# Nanobody variants against an Acidobacteriota EVE domain-containing protein

Target, an EVE domain-containing protein from Acidobacteriota: MPNYWFFLTDPEDYHLDELFAKKTEVWDGVLGSVAQKYLGAIRKGDKIIGYHTAPDKCVYAVLEATSEPYQNPELEQKNLVIKLRGVARFKRVVPLAELKANPLLKQMKLFKMFRPIAVSPLTSAEYQEIYRLGGLNSE

Starting binder, a 117-residue nanobody: EVQLVESGGGLVQPGRSLTLSCAASGSTFKHPPMGWYRQAPGKQRELVAAITDFEINYADSVKGRFTISRDNAKNSIYLQMNSLRPEDTALYYCARWGVGKHSRVYWGQGTQVTVSS

Predicted complex (target, then binder):
Amino acid sequence: MPNYWFFLTDPEDYHLDELFAKKTEVWDGVLGSVAQKYLGAIRKGDKIIGYHTAPDKCVYAVLEATSEPYQNPELEQKNLVIKLRGVARFKRVVPLAELKANPLLKQMKLFKMFRPIAVSPLTSAEYQEIYRLGGLNSE
Amino acid sequence: EVQLVESGGGLVQPGRSLTLSCAASGSTFKHPPMGWYRQAPGKQRELVAAITDFEINYADSVKGRFTISRDNAKNSIYLQMNSLRPEDTALYYCARWGVGKHSRVYWGQGTQVTVSS
Repeated sequence: MPNYWFFLTDPEDYHLDELFAKKTEVWDGVLGSVAQKYLGAIRKGDKIIGYHTAPDKCVYAVLEATSEPYQNPELEQKNLVIKLRGVARFKRVVPLAELKANPLLKQMKLFKMFRPIAVSPLTSAEYQEIYRLGGLNSE
Repeated sequence: EVQLVESGGGLVQPGRSLTLSCAASGSTFKHPPMGWYRQAPGKQRELVAAITDFEINYADSVKGRFTISRDNAKNSIYLQMNSLRPEDTALYYCARWGVGKHSRVYWGQGTQVTVSS
């Protein structure tokens, strides 16, 4: 059983369509000790909900880890990276307001954090509910 | 290039108020996560207040006294500091977080707040 994760990206800086266009990408911009700790727990095959921060404020796509975490070759300091691929874009994007209003998602770890953390865990139930809201179950 | 300029610091008596401002320039981001840190002499820099997509957060030591706000039209955030205490004396920094693929932290130069009789 894979683990499940929630990733943030600023769509004006890196839009997830770029990931789908490239087929795979090294996700090398995760900084900060908490996000790095979560990233280090990701394993190949884990599923990821990709969220576009403001101005969009919506979940956008399902991604997948295609590697284990490894040391960023561009940095001397300890910093882990992983490879990702796009799995599927949601048939409908799910706005942040809809996530916050959903009683099955009220306890998401991300909503309890002091500051935005680029990588956070999801429970299987949370992942499945977001997946359903995004319209992917009808395929 | 993102640049952050803080202002509004100064010397005030205990119990008084100050408003700090931080103007961002060179940014293409409209609603970046931003916040205020402070560093007192001999202490580590600490996060005081943050404003994000999801919520506004405060350190316990300032809850009920400080208020962070944002004016997106001016690319600015503010820190309203009420009921100031000598232990609030510190260099206050504005910070802006990149999130995701290009997550970098941008810092201002800092503005000094001194609370003393």

The site combined target strands (Leu8, Trp27, Tyr51, Lys57), helices (Leu96, Lys100, Leu110, Phe111) and loops around Asp10, Gly29, Ala54 and Pro116. Numbering is sequential along each chain and follows no antibody scheme. All structures and binding outcomes here were computed, with no measurements behind them.

## CDR1, CDR2 and CDR3

Trial 1 changed binder phenylalanine 29 to methionine, and the variant was expected to bind about as tightly as the start, which remained the running best. Neither could be placed reliably on the target, so the role of this CDR1 residue was unclear.

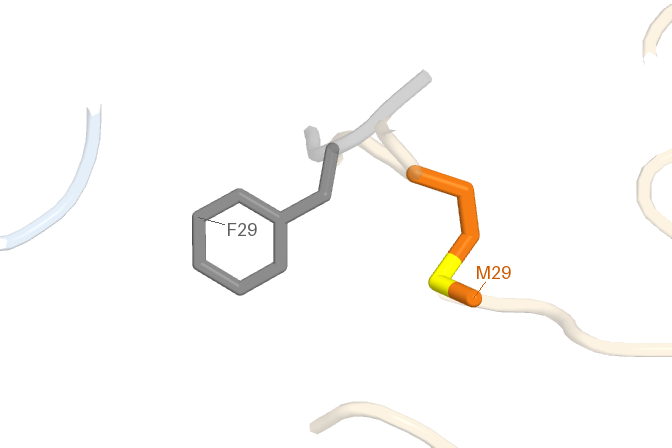
Phenylalanine 29 to methionine, with the old binder overlaid on the new pose (old side chain gray, new orange); target residues, blue elsewhere, are too distant to appear. In every panel, a dashed line is a polar contact in that particular model; the description keeps to bonds found in a majority of the models.

With asparagine 57 to valine in CDR2, the binder of trial 2 was predicted to grip the target about as well as before. Its position remained uncertain, and the change was not kept.

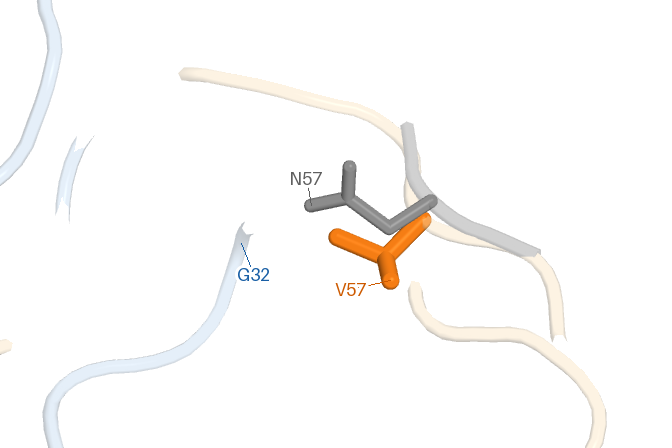
Asparagine 57 to valine near target Gly32, with the old binder overlaid on the new pose.

Trial 3 combined glutamate 55 to valine in CDR2 with glycine 100 to isoleucine in CDR3, and predicted binding deteriorated. With no dependable model of either complex, contacts could not explain the decline, and both changes were dropped.

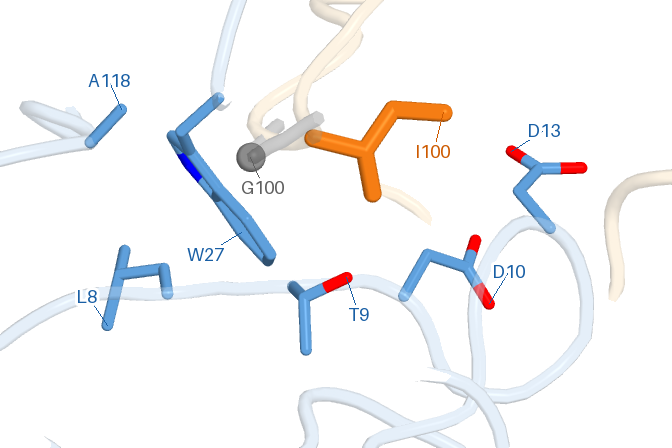
Glycine 100 to isoleucine among target Leu8, Thr9, Asp10, Asp13, Trp27 and Ala118.

## CDR2 and the neighbouring CDR1

After aspartate 53 to glutamate in CDR2, the complex of trial 4 was expected to form more readily. The binder now took a defined position. Its Glu53 hydrogen-bonded to target Tyr51 and the Ala54 backbone, and lay against target Tyr51, Thr53, Lys57 and Leu96. The extra methylene probably brought the same charge within reach of these partners. This variant became the running best.

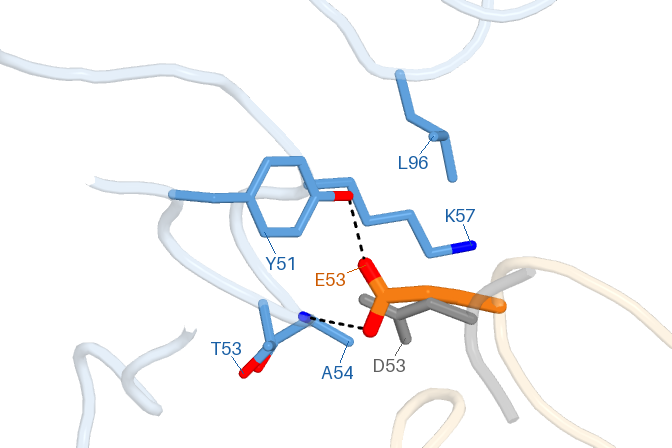
Aspartate 53 to glutamate among target Tyr51, Thr53, Ala54, Lys57 and Leu96.

Relative to that design, binder glutamate 53 to tyrosine in trial 5 strongly disfavored modelled complex formation. The binder lost its defined placement, suggesting that a bulky, neutral ring could not replace the carboxylate beside target Tyr51 and Lys57. Glu53 was retained.

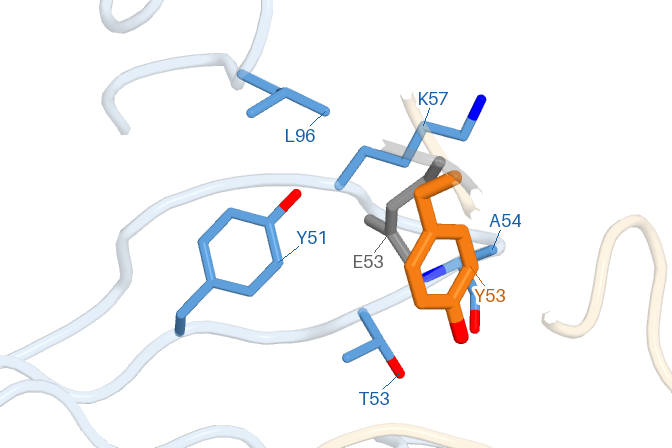
Glutamate 53 to tyrosine, overlaid on the earlier pose beside target Tyr51, Lys57 and Leu96.

Trial 6 paired binder histidine 31 to tyrosine with glutamate 53 to threonine, which greatly weakened the predicted interaction. His31 in CDR1 had only grazed target Ala54, whereas Glu53 had supplied hydrogen bonds. The variant had no reliable placement and was discarded. Threonine was plausibly too short, although the two effects were not separated.

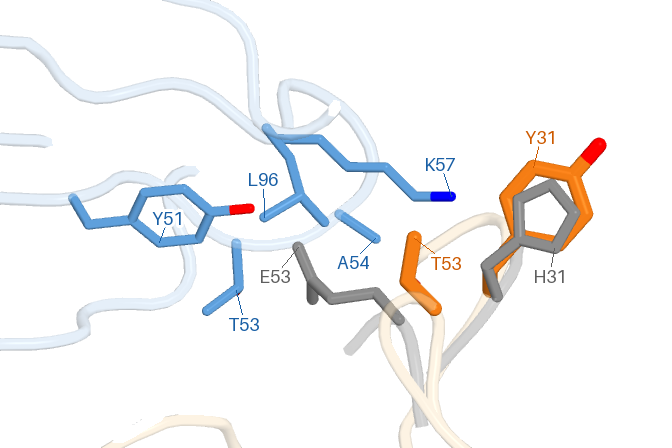
Histidine 31 to tyrosine and glutamate 53 to threonine, overlaid on the earlier pose near target Tyr51, Ala54 and Lys57.

The trial 7 variant, with phenylalanine 54 to tryptophan and alanine 59 to glycine in CDR2, was expected to bind more weakly. Binder Phe54 had nestled among target Leu8, Tyr51, Leu96, Leu110, Phe111 and Pro116, while Ala59 had just reached target Phe114. The new complex was uncertain. Tryptophan may have overfilled this hydrophobic pocket, or glycine loosened the backbone; neither was kept.

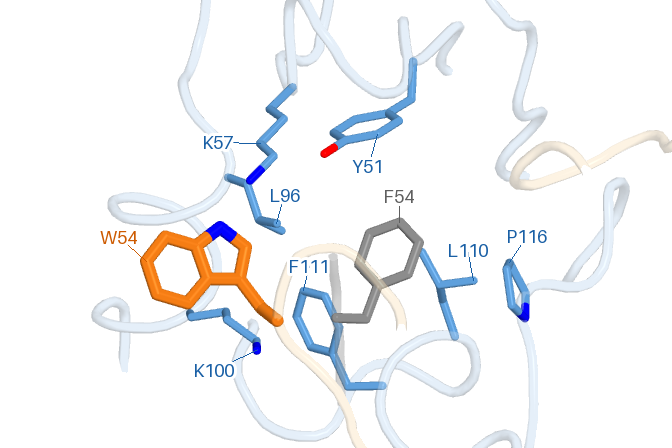
Phenylalanine 54 to tryptophan, overlaid on the earlier pose among target Tyr51, Leu96, Leu110, Phe111 and Pro116.

With histidine 31 to phenylalanine, the binder of trial 8 had a poorer predicted grip. Its placement became unreliable, which the marginal contact of His31 with target Ala54 did little to explain. The change was dropped.

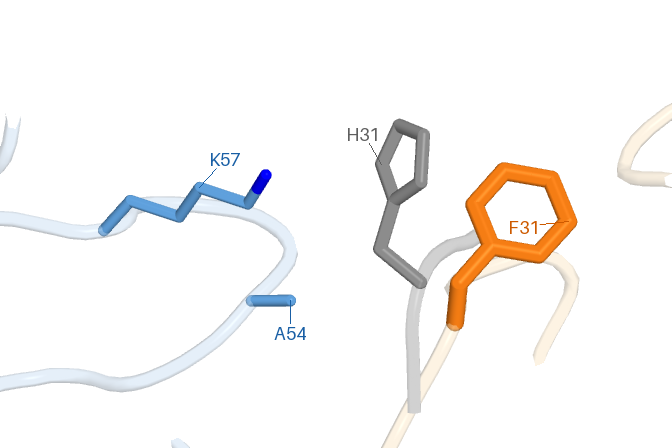
Histidine 31 to phenylalanine near target Ala54 and Lys57.

## The target's Phe114 loop

Trial 9 changed alanine 50 to leucine in CDR2, and computed binding deteriorated sharply. Alanine had rested against target Phe114, whereas the leucine variant found no convincing position and was set aside. The space there probably suited little more than a methyl group.

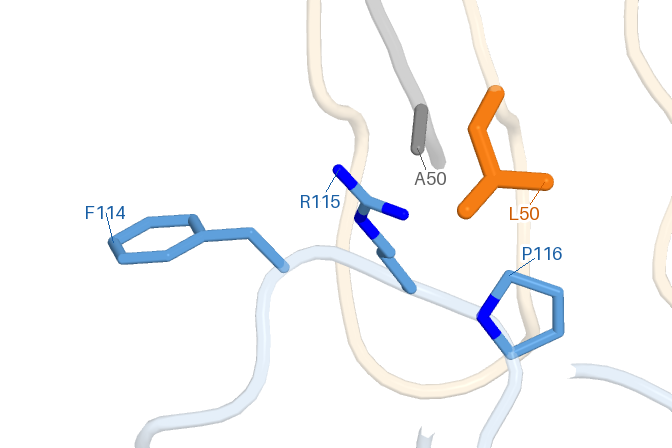
Alanine 50 to leucine beside target Phe114, Arg115 and Pro116.

When binder alanine 50 was changed to valine in trial 10, the complex was predicted to form less readily. Valine kept the contact with target Phe114 and also reached Arg115, so additional contact did not guarantee improvement. The order of alanine, valine and leucine suggested a penalty that grew with size. Ala50 stayed.

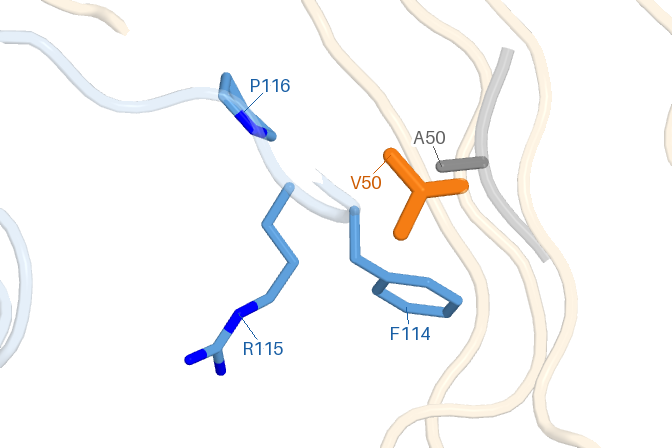
Alanine 50 to valine beside target Phe114, Arg115 and Pro116.

## CDR1 and CDR3

In trial 11, lysine 30 to phenylalanine in CDR1 appeared to disfavor complex formation in the model. Lysine had only brushed target Ala54, and the variant could not be positioned with confidence. The contacts offered no clear cause, and Lys30 was retained.

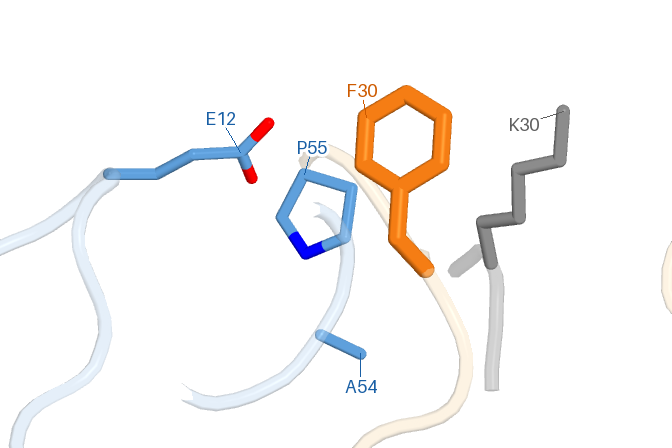
Lysine 30 to phenylalanine near target Glu12, Ala54 and Pro55.

Trial 12 combined valine 99 to glutamate with lysine 101 to histidine in CDR3, greatly weakening the predicted interaction. Val99 had sat against target Leu8, Thr53 and Pro116. Lys101 had run along target Tyr14, Glu25 and Trp27, with a hydrogen bond to the Val26 backbone and a salt bridge to Asp28. No dependable complex remained, and the pair was rejected. A charge in largely nonpolar surroundings, the loss of lysine's reach and charge, or both could have been responsible.

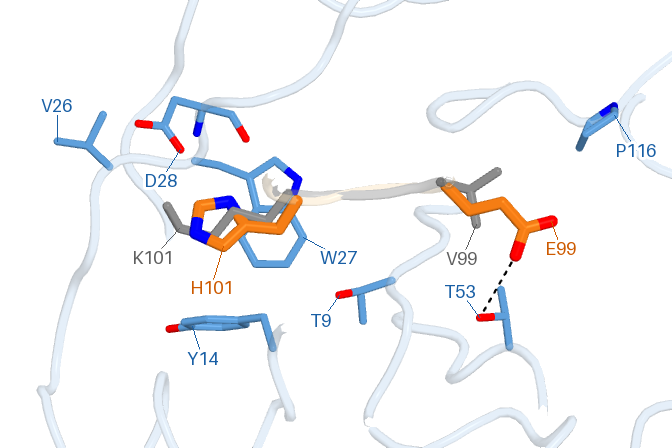
Valine 99 to glutamate and lysine 101 to histidine near target Tyr14, Trp27, Asp28, Thr53 and Pro116.

Trial 13 changed binder histidine 31 to aspartate, and the variant was expected to bind far more tightly. Where histidine had skimmed target Ala54, aspartate lay against target Lys57 and formed a salt bridge with it. Binder Lys30 also gained contact with target Pro55. Charge pairing, which the aromatic replacements could not offer, was the likely benefit. Asp31 joined Glu53 in the running best.

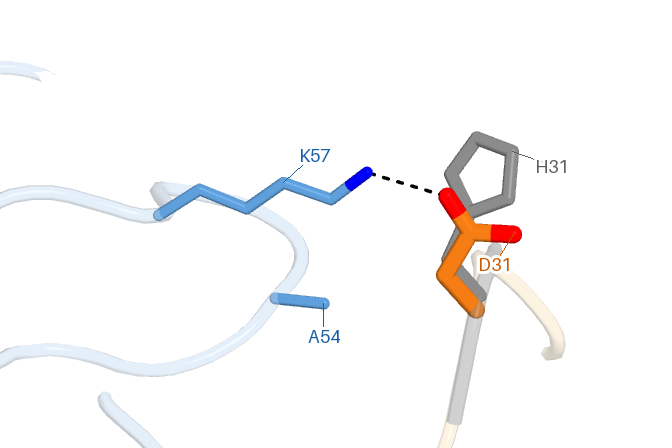
Histidine 31 to aspartate near target Ala54 and Lys57.

With glycine 98 to valine and serine 103 to aspartate in CDR3, the binder of trial 14 was predicted to grip better. Gly98 had lacked a steady partner, and valine lightly touched target Asp10. Ser103 had hydrogen-bonded to the target Gly29 backbone. Aspartate bonded to it through its own backbone, packed against target Val30 and Leu31, and hydrogen-bonded to the Leu31 backbone.

Elsewhere, binder Val99 reached target Ile117 and Ala118, and the Glu53 backbone bonded to target Lys100. Binder Glu55 lost its salt bridge to that lysine, while Trp97 and His102 left target Pro116 and Tyr14, respectively. A better-seated CDR3 may have outweighed these losses, but neither change could be credited alone. Both were carried forward.

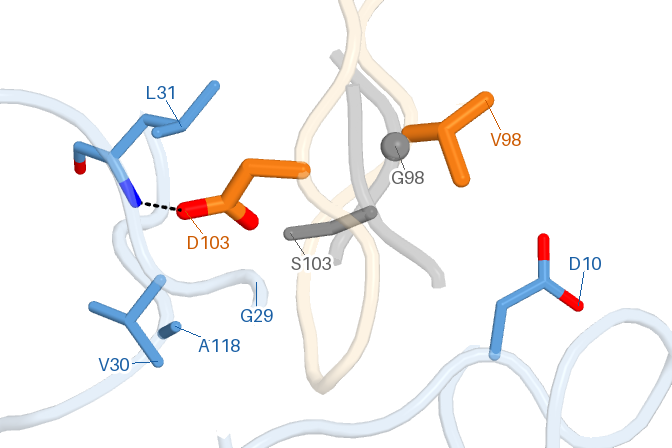
Glycine 98 to valine and serine 103 to aspartate near target Asp10, Gly29, Val30, Leu31 and Ala118.

## Charged residues around the site

Trial 15 made two CDR2 changes, glutamate 53 to lysine and alanine 59 to valine, and predicted binding deteriorated severely. Lysine still touched target Leu96, but lost glutamate's hydrogen bonds and put a positive charge near target Lys57. Binder Asp31 lost its salt bridge, and Leu47 and Phe54 parted from target Arg115 and Leu8, respectively, although Phe29 gained target Pro55. Residue 59 grazed target Phe114 as before, making charge reversal the likelier, though unisolated, cause. Neither change was kept.

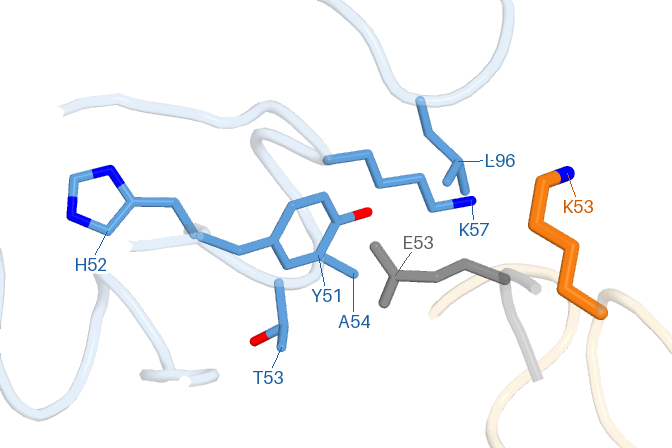
Glutamate 53 to lysine among target Tyr51, Thr53, Ala54, Lys57 and Leu96.

After binder aspartate 31 to glycine and lysine 101 to leucine in trial 16, the complex was expected to form less readily. Glycine scarcely reached target Ala54 and gave up the salt bridge to Lys57. Leucine preserved the packing against target Tyr14, Glu25 and Trp27, but not the bonds to Val26 and Asp28. Neighbouring CDR3 contacts also shifted, with His102 exchanging target Asp13 for Asp28. Either lost salt bridge could have contributed, and the running best stood.

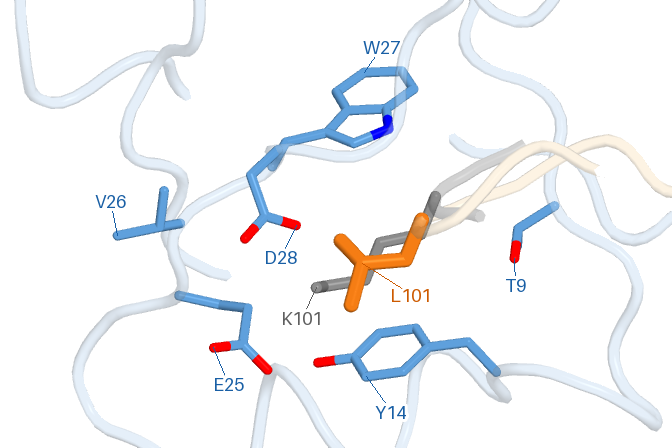
Lysine 101 to leucine among target Tyr14, Glu25, Val26, Trp27 and Asp28.

In trial 17, glutamate 55 to glycine in CDR2 left modelled complex formation about the same. Glutamate had been at the fringe of target Phe111, and glycine was at the fringe of target Lys100. Binder Pro33 lost contact with target Pro116, and the Phe54 backbone lost its hydrogen bond to target Lys100, at no evident cost. The side chain seemed dispensable, but the change was not adopted.

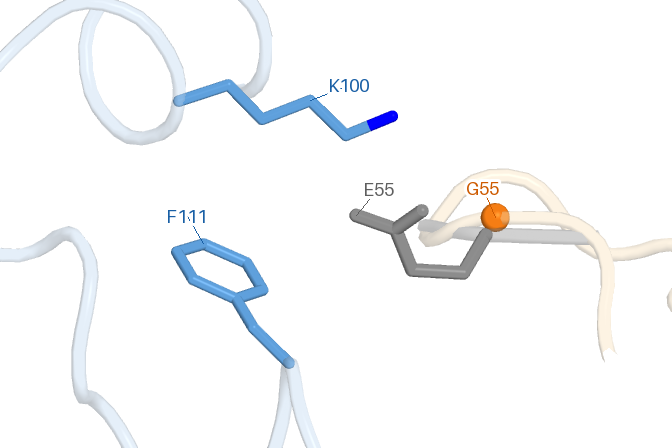
Glutamate 55 to glycine near target Lys100 and Phe111.

Trial 18 combined proline 32 to lysine in CDR1 with histidine 102 to asparagine in CDR3, which strengthened the predicted interaction. Proline had made no consistent contact, whereas lysine formed salt bridges with target Asp10 and Glu12 and hydrogen-bonded to the Ala54 backbone. Asparagine kept histidine's hydrogen bond to target Asp13 without its packing, and the Glu53 backbone released target Lys100. Pairing a positive charge with this acidic loop was a plausible explanation, though lysine was not tested alone. Both changes were kept.

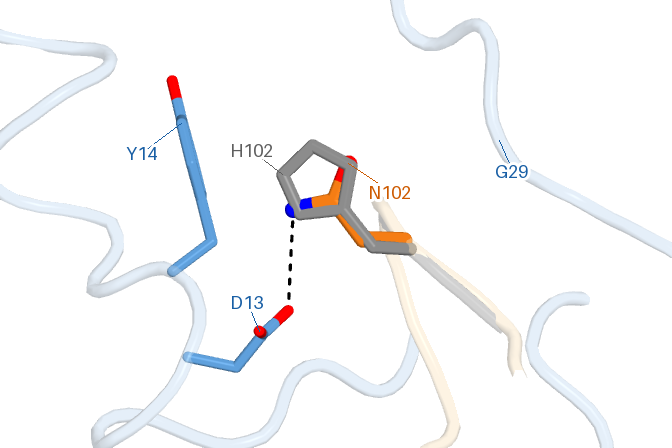
Histidine 102 to asparagine near target Asp13, Tyr14 and Gly29.

## The whole interface

The best design overall carried Asp31, Lys32, Glu53, Val98, Asn102 and Asp103. It had a confidently modelled interface and was predicted to bind far better than the start.

Final binder: EVQLVESGGGLVQPGRSLTLSCAASGSTFKDKPMGWYRQAPGKQRELVAAITEFEINYADSVKGRFTISRDNAKNSIYLQMNSLRPEDTALYYCARWVVGKNDRVYWGQGTQVTVSS

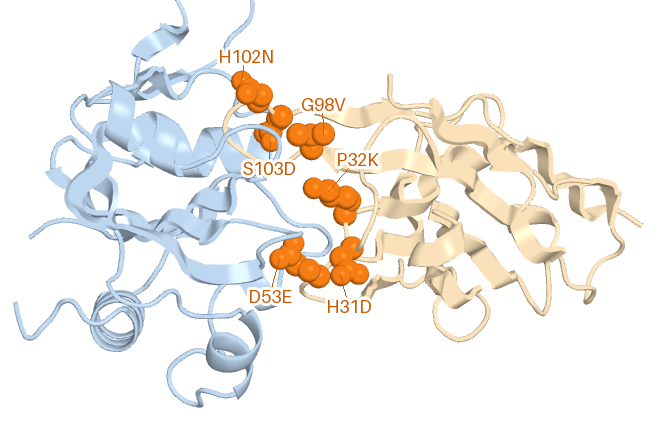
The final complex, with the target pale blue, the binder pale orange and side chains differing from the start as orange spheres.

The predictions favored acidic binder residues near target Lys57, with single changes supporting both aspartate at 31 and the longer glutamate at 53. They also favored a small alanine at 50 against target Phe114. Less direct evidence, from paired changes, supported Phe54 and Val99 on the hydrophobic surface around target Leu8 and Pro116, Lys32 facing target Asp10 and Glu12, and Lys101 reaching target Asp28. It likewise supported Val98 and a hydrogen-bonding Asn102 beside target Asp13, and Asp103 along the target's Gly29 to Leu31 backbone.

The predictions argued against larger side chains at binder position 50, phenylalanine at 30 or 31, and a shorter, aromatic or positive residue at 53. Variants that enlarged Phe54, charged position 99 or removed Lys101 also fared worse, each alongside a second change. Overall, the models favored snug hydrophobic contacts bordered by complementary charges long enough to reach their partners.